Designing a minibinder against a Lactobacillaceae ABC transporter protein

The target is an ABC transporter domain-containing protein from Lactobacillaceae, possibly just one domain of it: MPAAQVTILSHRRFSADFSTMSTGKYATLLPIDDTTRKGSIPVKQLQIDQLDKSFDKQIIFQDANYTFDQGKVYGLLGRNGSGKSTLFNMIARNIPTDGGQILIDADDGRGPQADYEDITVSMVYTQPHLPVFMTGAEFVKFFIEINSRRLTAVHTSQNAQDFLDMAGLSEADSNKLLRDFSEGMRNKLQMVVSLMLKPPVLLLDEPLTTVDVVAAHEMQQMIVDMKADSVVVFSTHIMQLAQDICDAVVLLHNHQLEELTGLDIHSQAFEDAVIARLTDEVTADDQQ

The starting binder has 63 residues: MTKVVELVELDDDDDDDDDGGRKWELRVWDEDDGPDSPDSARVRVYNPEEAMIILKYFGPYFF

Here is the predicted structure of the unmutated complex.
């Protein structure tokens, strides 16, 4: 029987095309400049510049501005539906902006660039959509194989056992299907593979909500350790988590991004100020 | 550098009897290296739909 072939388009098209693809579809291979040889370049800043985003008539961002620096863990706090995941998806290029720009200033002398497809942006999701029909061992092996050049460039192990050990998986667990992992095991595996790439931009969408106390502590330390070489931003609705691990807190309210300054993050006064800002949110749209 | 993705239906005569019919192989490699490179990635799947799910998850890492 003749072999069936699947050809992948560019990184950007690949992500969009697969949201609607059915079994047996094929894509035409297009030439793509492979800049993974630059993927280990440190990122100084992630800049949100005059960002606009709406869904239908619901405004999410309107002329939003903020700069995330390498070397800090940022907590992004906001009410549900305020746009935390939307921001991350725009940074990761999973969805387009409607206006303004998202820029990365890499430590390469070029200054802020809107074209950052050569920069690794890793997202860690609360509910990862792992291919659950693979075993843990199969998943890690394939992950290492497809990322071998990047793992070499960032001087990270390419030994599957090192990934499995960091994820806390026994040999017996590693041979189970991901479908049979607990939610905590799948979340930890997702985090480990994402961190081993040493991404210059790391985005965590509501992390640590489904893991036990010991796993949560270990994962928090992994997140904190990444700030030395990365821009690290996590979204949360849990004030205590933000107070435990963040160096800065950014509020998403009134379609803007605002760092709350002038207060000790670990204080009750800070917590009160955050709640006050999010509770007092008023939209001009409601008054027209 | 361009990633090449190939999905191949393997012959039933191959040594697949212990897997219970994972007769498809998803292959990914850098175009410059060729399909037999030691850096190529391969995984066995039951059907093309599983291959597409894998590609959807790993796709952000290809480029």

The site centers on a hydrophobic target surface formed by helical residues F139, F142, F143 and I146 and loop residues L130, P131, F133 and M134. The binder covers it with its helix and part of its three-stranded sheet, while its first strand lies near target L29 and I32. Binder R22 forms a salt bridge with target E138, and binder D30 and D33 pair with target R149.

The structures and effects on binding all come from a prediction model, so they are plausible estimates rather than measurements. Each mutant is compared with the parent, the best design up to that point, and changes always refer to the binder.

1. K3L and M52L replace a strand lysine that grazes target I146 and a helix methionine resting on target F18. The calculation disfavors the pair. L3 reaches target I8, and L52 touches target A16 as well as F18. These added contacts don't explain the decline, and neither change can be blamed alone.

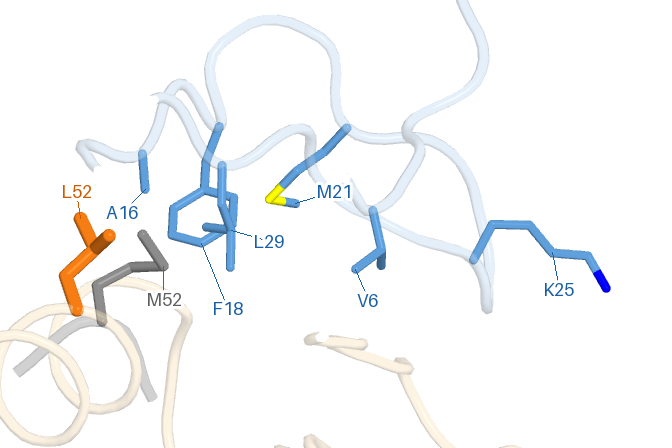
M52L, with the old side chain in gray, the new one in orange and target residues, including A16 and F18, in blue. Each close-up shows one of several predicted models, with close polar atoms joined by dashes; a bond that most other predictions lack is treated as absent in the text.

2. A41F enlarges a third-strand alanine tucked against target F142, E145 and I146. By the model, this mutant is far less likely to bind. It cannot be placed reliably on the target, probably because the sheet approaches the target helix too closely to admit a ring.

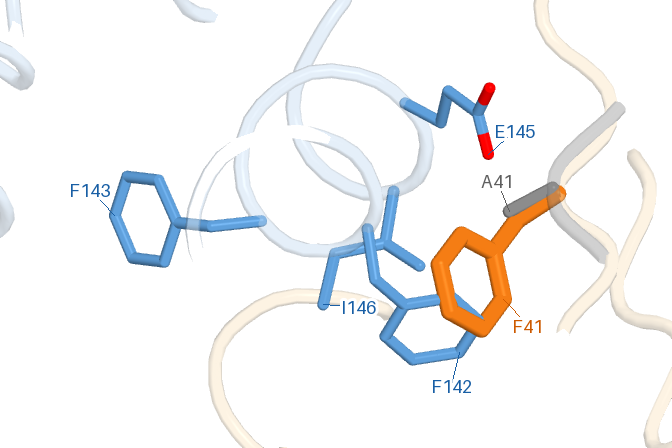
A41F overlaid on the parent's pose, beside target F142, E145 and I146.

3. E50V puts valine in place of a helix glutamate lying against target F133. The change is predicted to be severely damaging, and no convincing binding arrangement emerges. An aromatic neighbor need not call for a hydrophobic residue: valine is short, branched near the backbone and poorly suited to helices, any of which might matter.

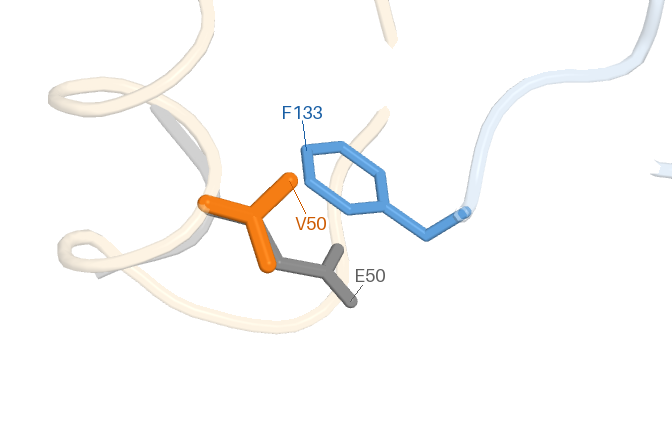
E50V overlaid on the parent's pose, beside target F133.

4. T2Y, K3R and E9P all fall in the first strand, where T2 hydrogen-bonds to the backbone of target I32, K3 brushes target I146 and E9 has no lasting partner. The calculation favors this mutant, which becomes the parent. Y2 lies across target L29, L30 and P31, and P9 meets target G24. R3 pairs its backbone with target L30, leans on target I32 and hydrogen-bonds to the backbone of target I146, despite the like charge of nearby target R37. Better pairing with the target strand is a plausible reason, though the credit belongs to the set.

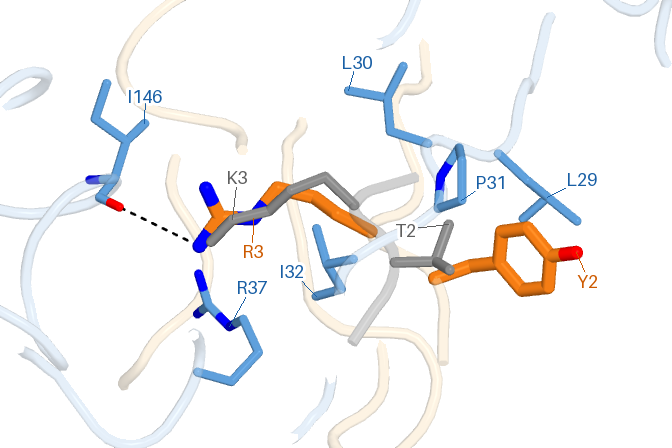
T2Y and K3R, with target L29 through I32, R37 and I146.

5. E50N gives the helix position against target F133 a shorter, neutral side chain. This mutant is less likely to bind, by the model. N50 still touches target F133, while binder P48 loses target M21. Since valine also fared badly, glutamate's charge, length or helical preference may count for more than the contact itself.

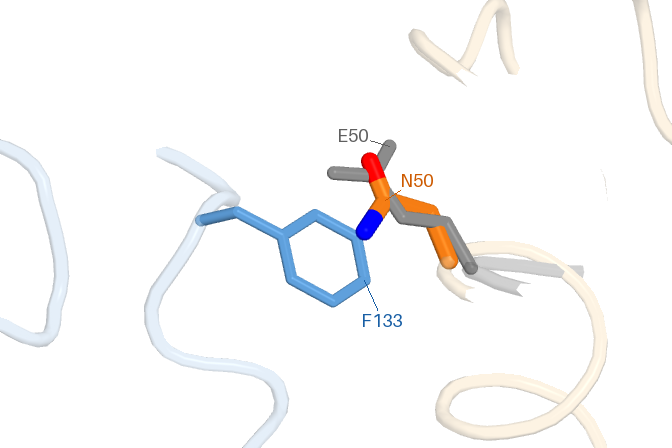
E50N beside target F133.

6. G59A and F63R alter a helix glycine with no stable contact and the terminal phenylalanine, which now only skims target I8, S10, H11 and P31. Together they are predicted to be advantageous, and both are carried forward. A59 just reaches target F14, and R63 rests on target H11, close to the positive target R12. Binder V5, M52 and I54 also gain contacts. Alanine may steady the helix, and arginine may suit an exposed terminus, but their effects are not separated.

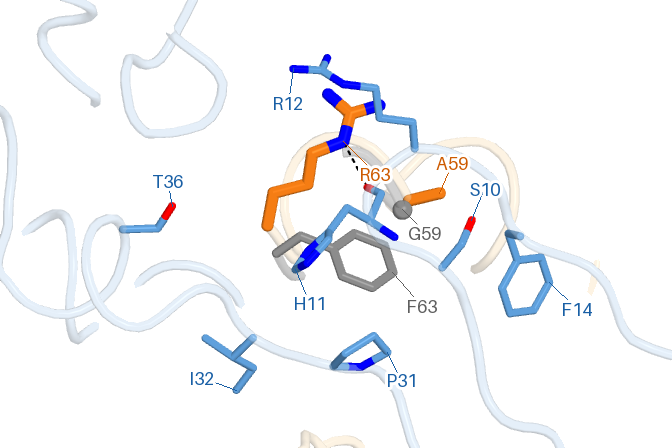
F63R and G59A, with target H11, R12 and F14.

7. Y2L, V5Y and L7Y rework the first strand. Y2 covers target L29 through P31, V5 touches target T28 and L30, and L7 touches target M21; the last two also pair their backbones with target T28 and Y26, respectively. The set is predicted to be tolerated without gain, so the parent stays. L2 finds target L9, Y5 lies on target Y26 and Y7 grazes target G24. Apparently this strand can trade one set of contacts for another.

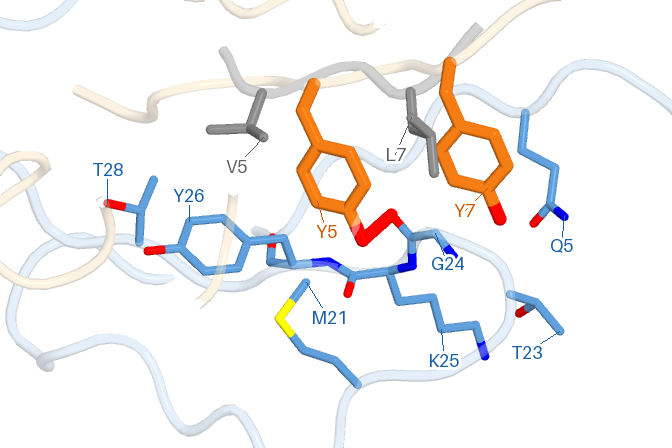
V5Y and L7Y, with target M21, G24, Y26 and T28.

8. Y61L and R63G shrink a helix tyrosine set against target F143, N147 and L197 and remove the side chain on target H11. The result is disfavored by the calculation. L61 keeps only target F143, and G63 has fleeting contact with target D33 and T120. The lost reach of tyrosine is a reasonable suspect, though a floppier terminus could contribute.

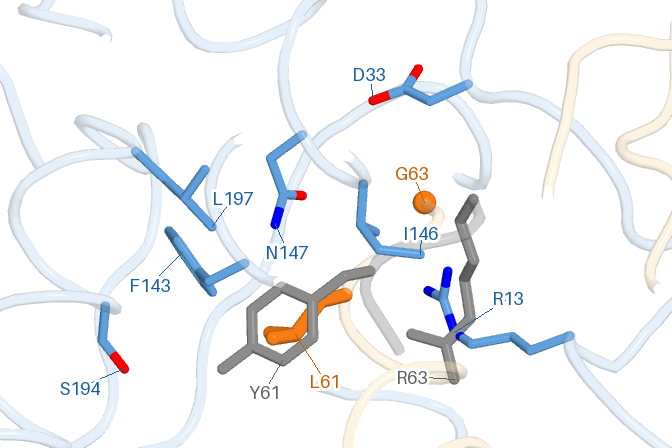
R63G and Y61L, with target D33, F143, N147 and L197.

9. Y2T, R3K and V5I restore two starting residues and enlarge a valine, in the stretch that runs along target T28 through I32. The model finds this mutant about as likely to bind as the parent, which is retained. The binder shifts, T2 and I5 hold no steady contacts, and K3 only brushes target I146. The contacts don't explain why so much loss costs so little, and the result cautions against crediting Y2 and R3 alone for mutant 4.

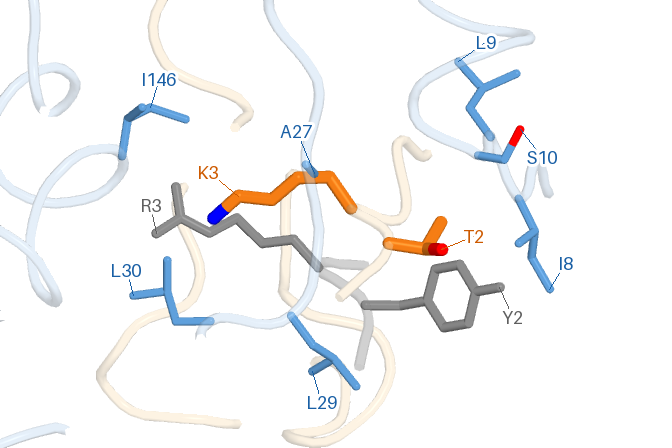
Y2T and R3K, with target L29, L30 and I146.

10. R3Y, E49M and I53Y change the arginine bridging target L30, I32 and I146, a helix glutamate without a regular partner, and an isoleucine on target P131 and F133. The calculation strongly disfavors them. Y3 keeps the strand pairing but loses the bond to target I146, and M49 remains unengaged. Y53 retains its neighbors and bonds to the backbone of target H129, while binder I54 loses target P131. The larger ring may displace the helix, although three changes leave the cause open.

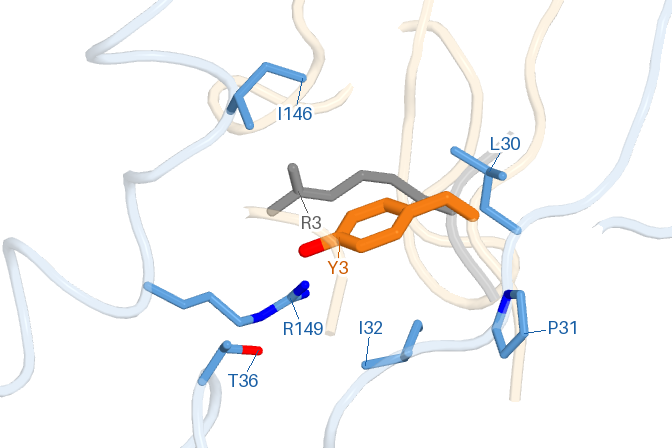
R3Y, with target L30, I32 and I146.

11. F62W enlarges a helix ring that sits between target L30 and I146. This is predicted to be damaging. W62 holds only target I146, and although binder Y61 gains a hydrogen bond to target S194, binder L7 loses its backbone pairing with target Y26. The indole may be too bulky to fit without disturbing the first strand.

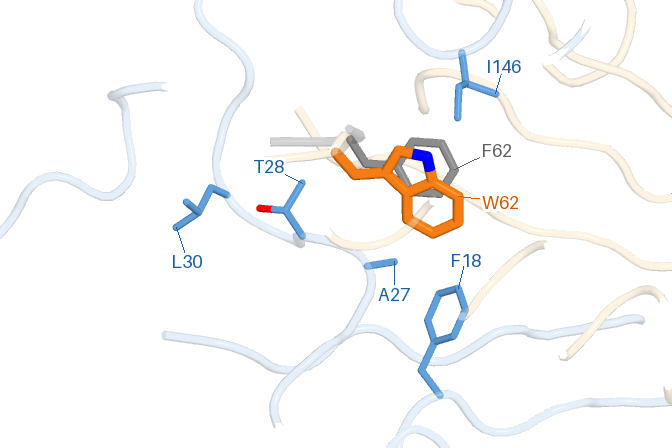
F62W, with target T28, L30 and I146.

12. K56R, Y61V and R63M replace the lysine on target F14, the tyrosine on target F143, N147 and L197, and the arginine on target H11. Binding becomes much less likely, by the model. R56 and M63 find no lasting partners, V61 touches target F14 instead, and binder F62 loses target L30. As in mutant 8, vacating the tyrosine's site is a likely cost, but it is not isolated.

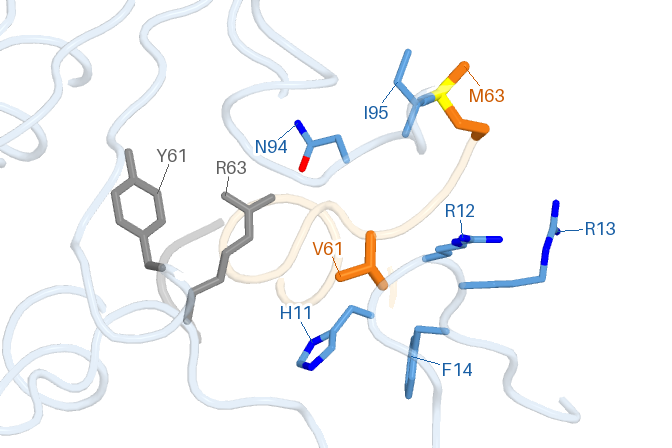
R63M and Y61V, with the parent overlaid on the mutant's pose near target H11, R12 and F14.

13. F58L trims a helix phenylalanine nestled among target F139, F142, F143 and I146. The predicted damage is large. L58 keeps the other neighbors but no longer reaches target F139, and binder Y61 loses target N147. This aromatic pocket seems to need the reach and flat face of a ring, beyond mere hydrophobicity.

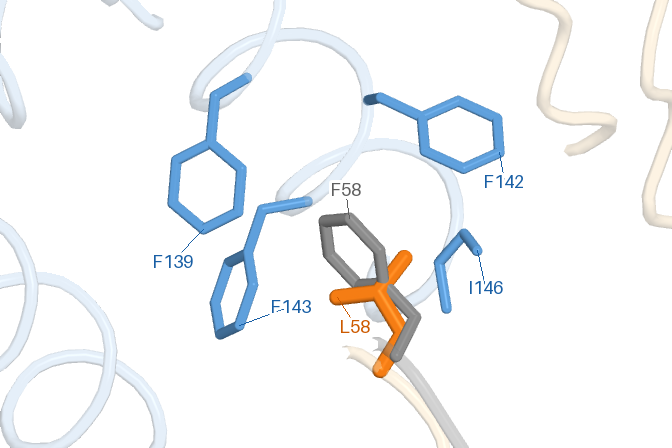
F58L among target F139, F142, F143 and I146.

14. L7E, P9V and E49D alter the leucine that touches target M21 and pairs with target Y26, the proline on target G24, and an unengaged helix glutamate. This combination is heavily disfavored by the calculation. None of the new residues makes steady contact, the binder moves, and binder Y2 and V5 lose target L29 and T28, respectively. A charge in place of leucine, or the loss of proline's rigidity, could loosen the strand.

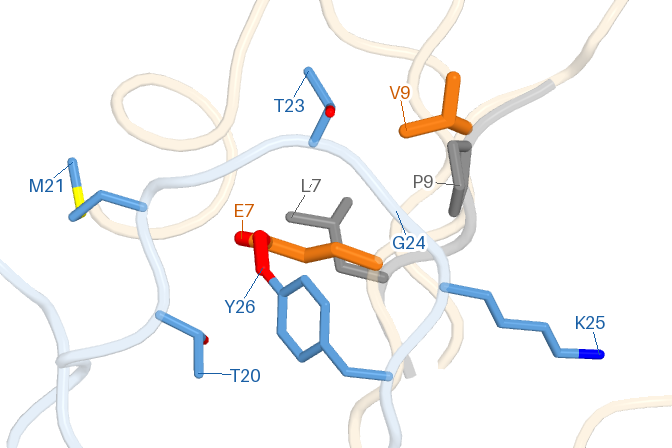
L7E and P9V, with target M21, G24 and Y26.

15. R3F changes only the arginine linking target L30 and I32 to the backbone of target I146. The model rates the mutant less likely to bind. F3 preserves the strand pairing and the contact with target I32, but its ring cannot donate the hydrogen bond. With lysine tolerated in mutant 9, the preference may be for a long, positive side chain near the end of the target helix, more than for that particular bond.

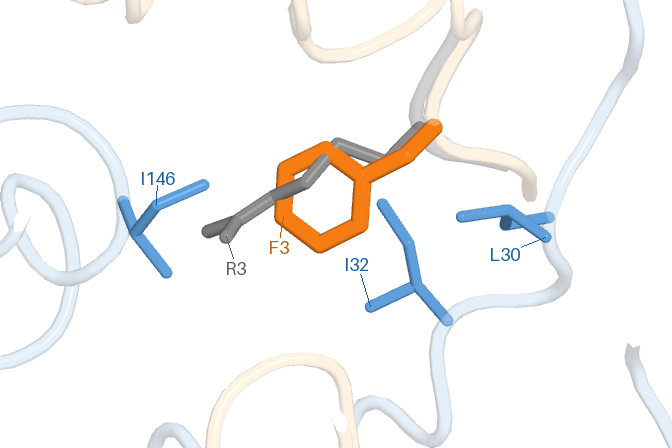
R3F, with target L30, I32 and I146.

16. I54M and L55I reshape adjacent helix residues, the first against target P131, F133, M134 and F142 and the second against target F14. The pair is predicted to be damaging. M54 loses target P131, I55 adds target F18, and binder R42 loses its backbone hydrogen bond to target E145. Both replacements are hydrophobic, so shape probably matters here.

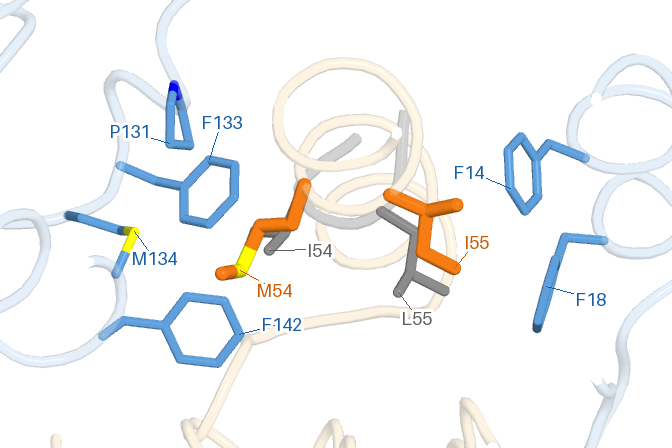
I54M and L55I, with target F14, F18, P131, F133, M134 and F142.

17. F62L puts a smaller side chain in place of the ring between target L30 and I146. The calculation favors it, and it is kept. L62 holds both neighbors, while binder W24 moves from target S22 and T23 to target Y26. Leucine ranks above phenylalanine and tryptophan below, suggesting a tight space where less bulk lets the binder settle.

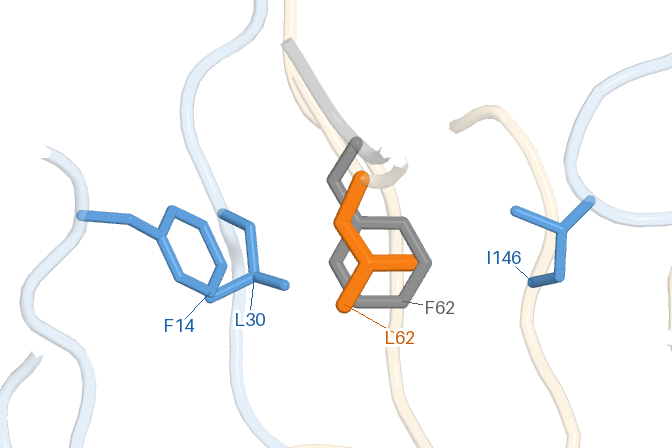
F62L, with target F14, L30 and I146.

The best design overall is mutant 17, carrying T2Y, K3R, E9P, G59A, F62L and F63R. By the model, it is far more likely to bind than the start, and its interface is predicted with confidence.

Its sequence is: MYRVVELVPLDDDDDDDDDGGRKWELRVWDEDDGPDSPDSARVRVYNPEEAMIILKYFAPYLR

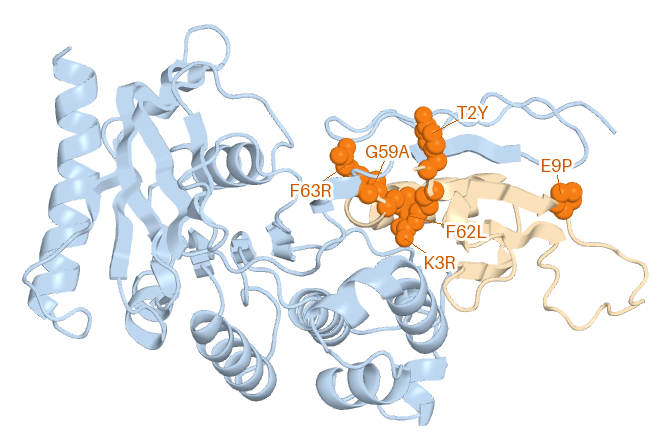
The final complex, with the target pale blue, the binder pale orange and side chains that differ from the start as orange spheres.

The predictions favor a binder whose helix closely fits the target's hydrophobic surface. That means phenylalanine at binder 58, reaching target F139, and a modest leucine at 62. Tyrosine at 61 and isoleucines at 53 and 54 also look preferable, though they were changed only in combinations. Binder 41 appears to need a small residue, and glutamate is the best of those tried at 50. Binder Y57 and the salt bridges to target E138 and R149 persist but were never tested.

They also favor a first strand paired along target Y26 through I32, with some freedom at binder 2, 5 and 7 and a long, positive residue at 3. Binder P9, A59 and R63 belong to favored combinations, without individual proof. The changes to avoid, by the model, are added bulk at 41 or 62, rings at 3, smaller aliphatic residues at 58 and probably 61, and an acid at 7 combined with loss of the proline at 9.